# Designing a minibinder against an AbiEi antitoxin

The target is the AbiEi antitoxin, a transcriptional regulator of a type IV toxin-antitoxin system from Coriobacteriia.

Target sequence: MTKYEDIFDIAADNHGLITSVQAREAGITNNELVQYAKRGRVTKVGHGLYQLTQWIPEQNDAYAWAVMSVGPSAVLYGESVIAMLGLAPTNPTRTFVATPRRCRRALPESLKVEWVNGIEPGAIYDGIPCQSAYDAILACKGKMLPERLLTAAETARKQGFISKQEFRSLKKELEGADASKTAE

Starting binder sequence: SNLIDRLFDEAMSTGDYEAVQKKIADYLEQQARELEGISEESKAELRVLLKFVKELIKRTKEVVEKYPDNSEEAYQIRRDFFVQNLAKLIAAL

The two are predicted to dock like this:
């Protein structure tokens, strides 16, 4: 088995993506990875991030790329989780990612990165660490229309991403904001 | 190309995706044998290309299942997926 086959094995289970760190952990030097890129076997798609050049596009590749671009502790966040899970019609212009660790390097403008102390994945969907549907919908409170968030919550319940009890709790939280405004 | 289009037409008309997979694999193996400088890296590249062929066939079946009707739109979706991705695999050789 060659190192190119090792790159394939790692990347094929991960939306065609491999980081320089993952490559080093598998015994592939940065120089070797750069040589595979020069030969057109991988394509650099970010800082220390490569994709198999012949990767057959899959749904959610862009979300996997977004999370991996930010770092190994990053989590798909908020409206992007709603979009990825198809919970409501939404097409955010930027992909929302949360991370517990500061990233000092410049990140693509297509990413909106939030620093959230202690955040961990609430779920893994299609191999992508993300907030739970419950937490993602709550994270959009005050940022998306309440009607859209209620639609997302109902869809999440119907598709099994949240329990019936979680739906009731979430509906109360979303409607509580409206009730507070009305009581004023 | 004529070859890629014929392979697509065969897959759609016969439903024998394994036969089409084998034809693609045989073609890539023959093209690799005709190249000079058969190295361990060149052999590894072929083995990886054959894994991508297997994935392409699997994914083509999935596209057909998602868009199974005989409409122009469904046909074009199936064709674009197969043709574009197979062309990329052949070009990697």
């Amino acid at each position: 088995m060659t190192k190119y086959e090792d790159i394939f094995d790692i990347a094929a289970d991960n939306h065609g993506l491999i980081t320089s760190v993952q490559a080093r952990e598998a015994g592939i030097t940065n120089n070797e990875l750069v040589q595979y890129a020069k030969r057109g076997r991988v394509t650099k798609v970010g800082h220390g991030l490569y994709q198999l050049t012949q990767w057959i596009p899959e749904q959610n590749d862009a979300y996997a790329w977004a999370v991996m671009s930010v770092g190994p502790s990053a989590v798909l966040y908020g409206e992007s989780v709603i979009a990825m899970l198809g919970l409501a019609p939404t097409n955010p212009t930027r992909t929302f990612v949360a991370t517990p660790r500061r990233c000092r390097r410049a990140l693509p403008e297509s990413l909106k990165v939030e620093w959230v102390n202690g955040i961990e994945p609430g779920a893994i969907y299609d191999g992508i660490p993300c907030q739970s549907a419950y937490d993602a919908i709550l994270a959009c409170k005050g940022k998306m229309l309440p009607e859209r968030l209620l639609t997302a919550a109902e869809t999440a319940r119907k598709q099994g991403f949240i329990s019936k009890q979680e739906f009731r709790s979430l509906k109360k939280e979303l409607e509580g904001a409206d009730a507070s405004k009305t009581a004023e | 190309s004529n070859l890629i289009d014929r392979l697509f037409d065969e897959a759609m008309s016969t439903g024998d995706y394994e036969a089409v997979q084998k034809k693609i694999a045989d073609y890539l193996e023959q093209q690799a044998r005709e190249l000079e400088g058969i190295s361990e890296e060149s052999k590894a590249e072929l083995r990886v290309l054959l894994k991508f062929v297997k994935e392409l066939i699997k994914r083509t079946k999935e596209v057909v299942e998602k868009y199974p009707d005989n409409s122009e739109e469904a046909y074009q979706i199936r064709r674009d997926f197969f043709v574009q991705n197979l062309a990329k695999l052949i070009a990697a050789l």

All structures and binding effects described here are computed predictions, not experimental measurements.

## Round 1: R59->L

Binder R59, in helix 3, lies against target I56, forms a salt bridge with E58 and hydrogen-bonds to the P57 backbone. With R59->L, the binder is predicted to bind much less tightly. The variant cannot be placed reliably on the target, plausibly because leucine offers neither the charge nor the hydrogen-bond donors. The starting design remains the parent sequence.

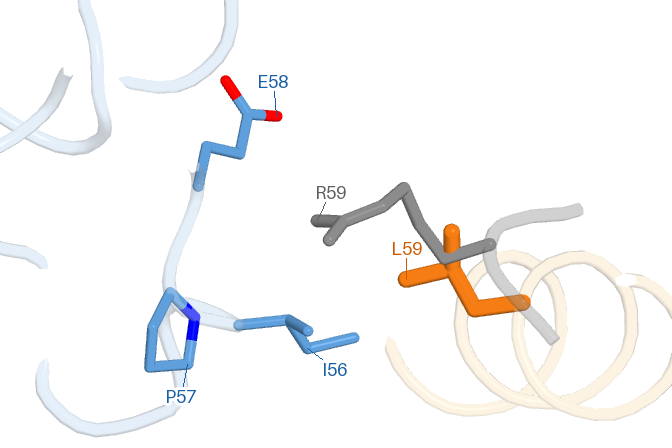
R59->L beside target I56, P57 and E58, with the old side chain gray, the new one orange and target residues blue. Here and below, any dashes link polar atoms that lie close in one sampled model; a bond that most other predictions lack is treated as absent in the text.

## Round 2: F52->L

Binder F52, in helix 3, touches target F8, L52, Q54 and W55. The modelled interaction between the target and the F52->L variant benefits. Leucine keeps these partners except target L52, while binder E55 and L89 now reach target I56. A smaller, branched hydrophobic group may let the helices settle more snugly. This variant becomes the parent sequence.

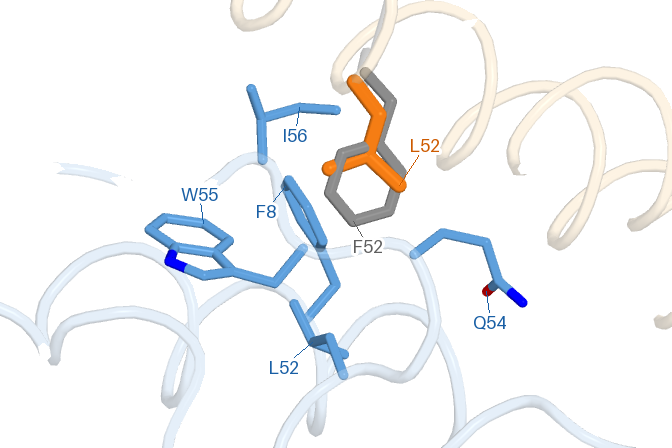
F52->L among target F8, L52, Q54, W55 and I56.

## Round 3: L52->N + K88->L

Binder L52 meets target F8, Q54 and W55, while K88, in helix 4, touches target Q54 and hydrogen-bonds to the W55 backbone. For predicted binding, L52->N + K88->L is strongly detrimental. No dependable bound arrangement emerges. Either a polar amide among aromatic rings or the loss of lysine's amino group could be responsible. Neither substitution is kept.

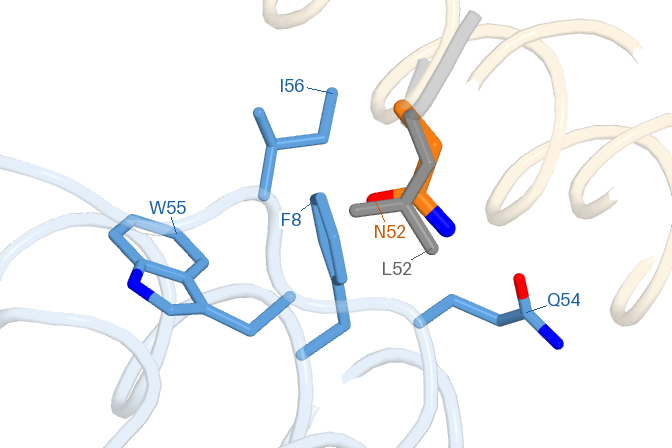
L52->N with target F8, Q54, W55 and I56.

## Round 4: K88->E

This substitution reverses the charge of binder K88, the partner of target Q54 and the W55 backbone. If K88->E is introduced, binding is expected to weaken sharply. Glutamate makes no lasting contact, and binder L89 loses target I56. Lysine probably donates a hydrogen bond to a backbone carbonyl, which a carboxylate cannot do. K88 stays.

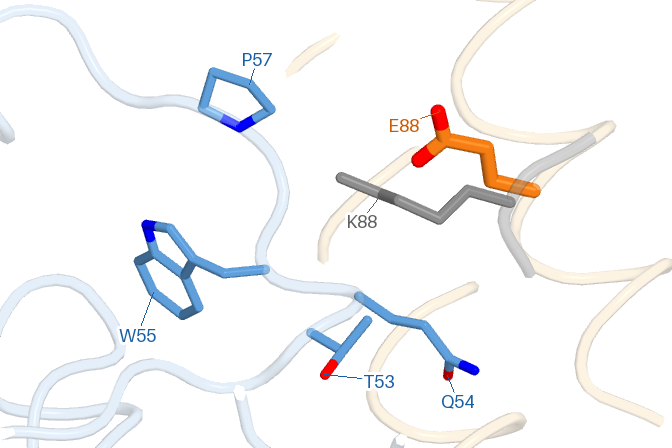
K88->E near target T53, Q54, W55 and P57.

## Round 5: D5->E + A44->E

Binder D5, in helix 1, has no persistent target contact, while A44, in helix 3, rests against target T2 and E5. With D5->E + A44->E, the modelled complex seems more loosely bound. Binder position 5 stays unengaged, E44 hydrogen-bonds to target T2, and K51 gains a salt bridge to target E5. Placing a larger, acidic group near target E5 may outweigh these gains, though the substitutions are not tested separately. Both are discarded.

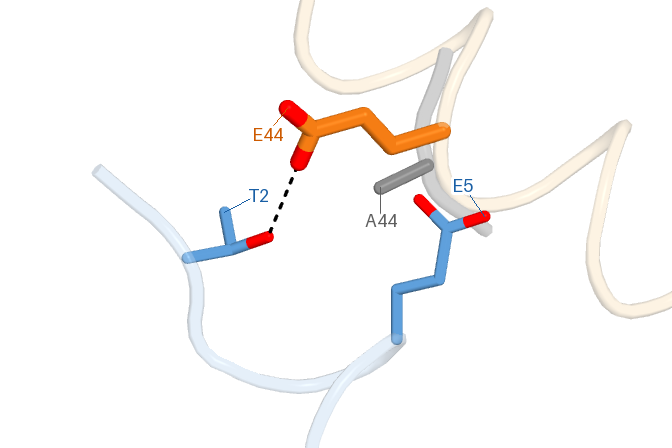
A44->E beside target T2 and E5.

## Round 6: E41->N + R59->H

In helix 3, binder E41 touches and hydrogen-bonds to target Y36, and R59 lies along target I56 and E58. With E41->N + R59->H, the binder is predicted to bind less tightly. N41 disengages, although H59 touches target W55, I56 and E58 and hydrogen-bonds to the I56 and P57 backbone. Binder E62 also comes near target E58. That repulsion, the lost Y36 contact or the missing arginine charge could each contribute. The parent sequence stands.

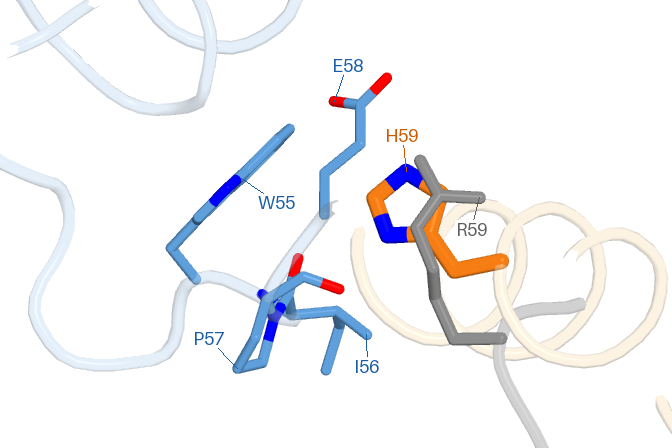
R59->H with target W55, I56, P57 and E58.

## Round 7: L56->R + N85->H

Binder L56, in helix 3, and N85, in helix 4, both contact target I56. The computed interaction between the target and the L56->R + N85->H variant suffers greatly. The complex is too uncertain to assign contacts. Burying arginine's charge against isoleucine is a likely cost, but the bulkier histidine may also interfere. Neither is retained.

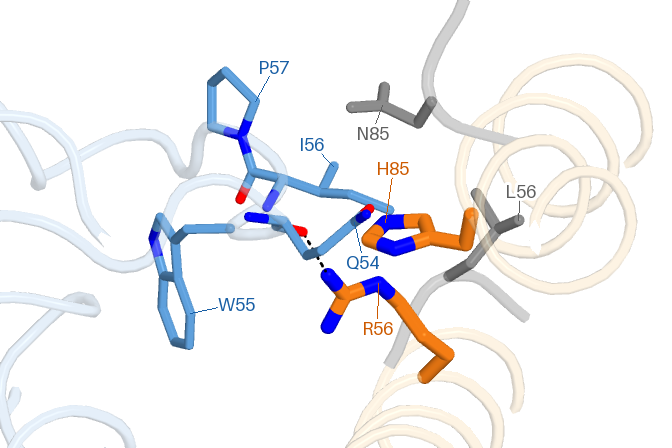
L56->R + N85->H around target Q54, W55, I56 and P57.

## Round 8: L3->I + A92->G

Binder L3, in helix 1, has no regular target partner. A92, in helix 4, touches target Q54 and hydrogen-bonds through its backbone to target R41. As far as predicted binding goes, L3->I + A92->G is about neutral. I3 remains unengaged, G92 only grazes those partners, and binder E55 loses target I56. New hydrogen bonds from the backbone of binder K88 and L89 to target Q54 may compensate. The parent sequence is unchanged.

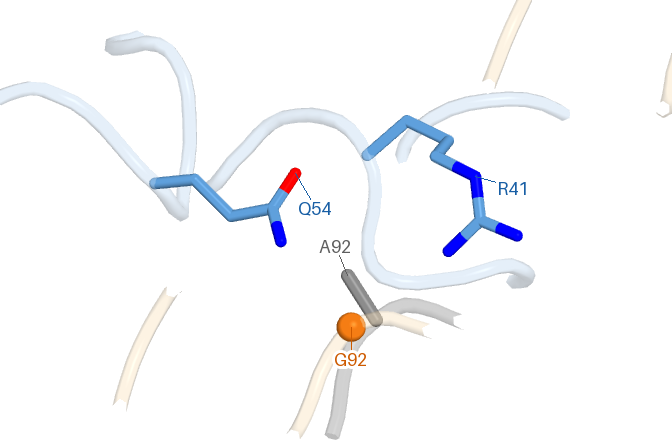
A92->G near target R41 and Q54.

## Round 9: L89->Y

Binder L89, in helix 4, sits against target Q54 and I56. If L89->Y is introduced, binding is expected to weaken greatly. Tyrosine retains only Q54, and binder E55 also loses target I56. Binder K88 trades its packing against target Q54 and its W55 hydrogen bond for a backbone hydrogen bond to Q54. The ring may be too bulky, displacing its neighbours. L89 stays.

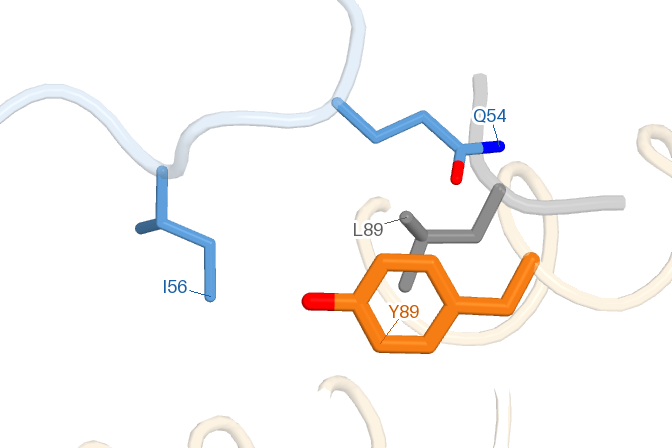
L89->Y beside target Q54 and I56.

## Round 10: A44->G + K51->R

Binder A44 touches target T2 and E5, while K51, also in helix 3, lies against target F8 and forms a salt bridge with D9. With A44->G + K51->R, the modelled complex seems more tightly bound. G44 scarcely reaches its neighbours, and R51 keeps lysine's partners, so the contacts alone do not explain the gain. Arginine's flat, charged group may suit F8 and D9, or glycine may ease crowding. Both substitutions enter the parent sequence.

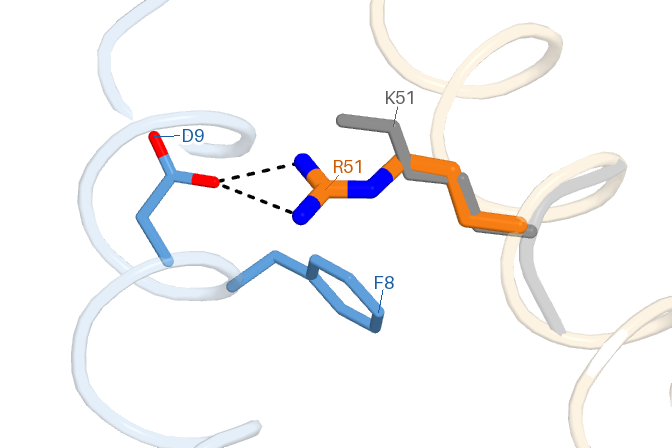
K51->R with target F8 and D9.

## Round 11: D80->S

Binder D80, in helix 4, makes no sustained contact with the target. With D80->S, the binder is predicted to bind about as tightly. Serine is equally unengaged, which probably explains why removing the charge matters little. The parent sequence keeps D80.

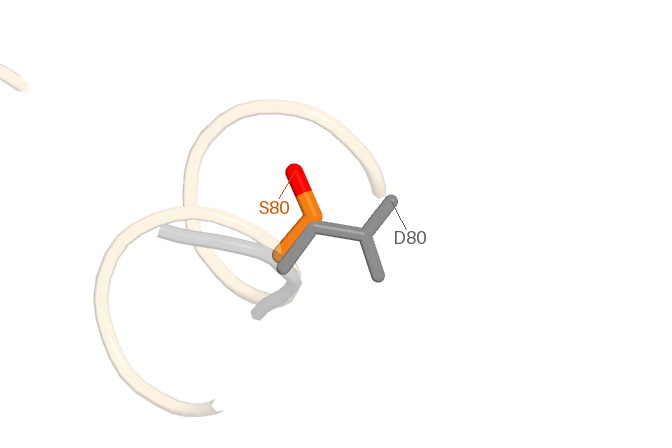
D80->S, with no target residue close enough to draw.

## Round 12: R47->Y + E55->A

In helix 3, binder R47 forms a salt bridge with target E5, and E55 touches target I56. The computed interaction between the target and the R47->Y + E55->A variant is essentially unaffected. Y47 leans against target E5, and A55 only brushes I56. Binder E41 and L52 lose their packing against target Y36 and W55, respectively. Tyrosine's broad surface may offset these losses, or they may be minor. The pair is not adopted.

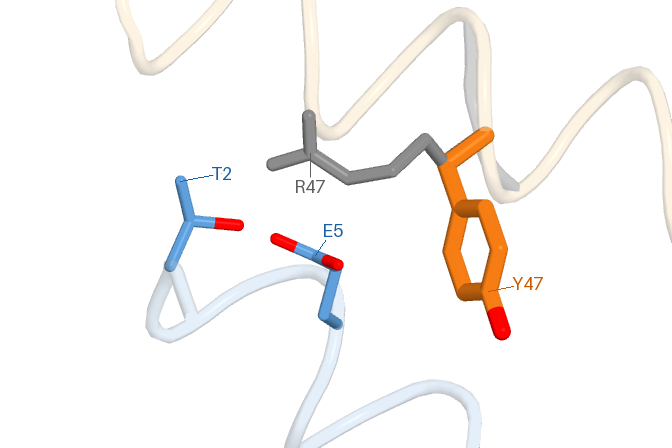
R47->Y near target T2 and E5.

## Round 13: E41->Q + R51->H

Binder E41 hydrogen-bonds to target Y36, and R51 engages target F8 and D9. For predicted binding, E41->Q + R51->H is highly detrimental. Q41 only skims target T2, Y36 and R39. H51 keeps F8 but loses the D9 salt bridge, and binder L52 loses target W55. The shorter, mostly neutral histidine probably serves D9 poorly, though losing the acid at 41 may also matter. Both are rejected.

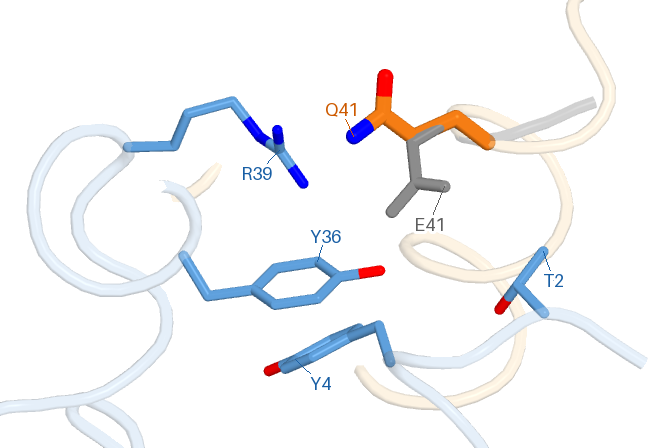
E41->Q among target T2, Y4, Y36 and R39.

## Round 14: L52->M

Binder L52 contacts target F8, Q54 and W55. If L52->M is introduced, binding is expected to weaken. Methionine exchanges target W55 for target L52. Binder L89 loses target I56 and binder E55 nears the like-charged target E58, although R59 gains a hydrogen bond to the target's P57 backbone. The longer, unbranched chain may seat the helices less well. Leucine stays.

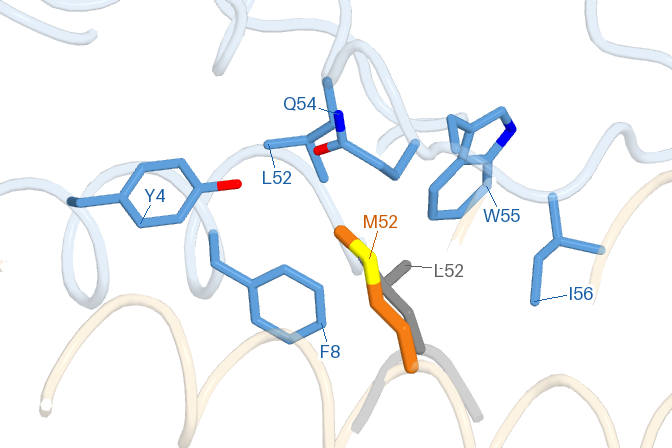
L52->M with target Y4, F8, L52, Q54, W55 and I56.

## Round 15: L89->Q

Binder L89 presents a nonpolar surface to target Q54 and I56. With L89->Q, the modelled complex seems far more loosely bound. Glutamine touches Q54 and hydrogen-bonds to its side chain and backbone, but loses I56, while binder L52 loses target W55. The new polar bonds apparently cannot repay the lost hydrophobic packing. The parent sequence stands.

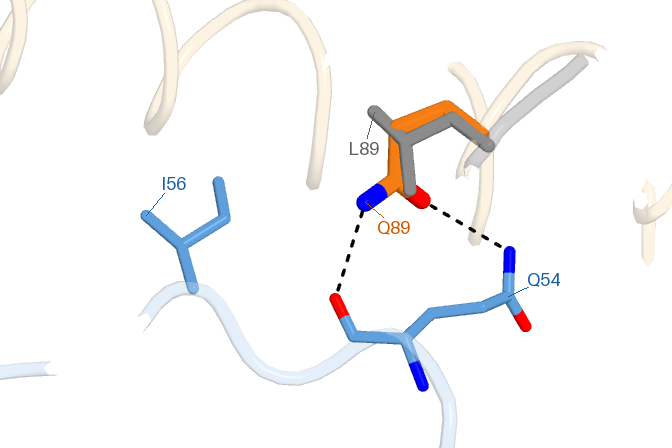
L89->Q beside target Q54 and I56.

## What this target wants from a binder

The best design, from round 10, carries A44->G + K51->R + F52->L and is predicted to bind far better than the start.

Final binder sequence: SNLIDRLFDEAMSTGDYEAVQKKIADYLEQQARELEGISEESKGELRVLLRLVKELIKRTKEVVEKYPDNSEEAYQIRRDFFVQNLAKLIAAL

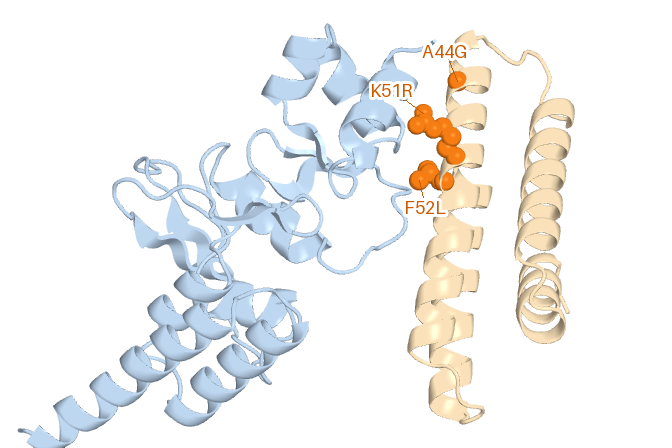
The final complex, with the target pale blue, the binder pale orange and side chains that differ from the start as orange spheres.

The predictions favor a closely fitted hydrophobic centre on helices 3 and 4. Binder V48 and L52 cover target F8, while L56, F81, N85 and L89 surround target I56. Leucine outperforms phenylalanine and methionine at 52, and tyrosine and glutamine at 89.

Around this centre, they favor long, basic side chains: binder R51 for target D9, R59 for target E58 and K88 for the target's W55 backbone. Acidic binder E41 meets target Y36, and E45, never varied, pairs with target R39 and R41. A small residue seems to suit position 44, although the evidence at 41, 44 and 51 comes only from paired substitutions. Positions 3, 47, 55, 80 and 92 tolerate the changes tried.

The predictions argue against removing the basic groups at 59 and 88, and against putting bulky rings or additional polar groups into the centre, even when new hydrogen bonds result.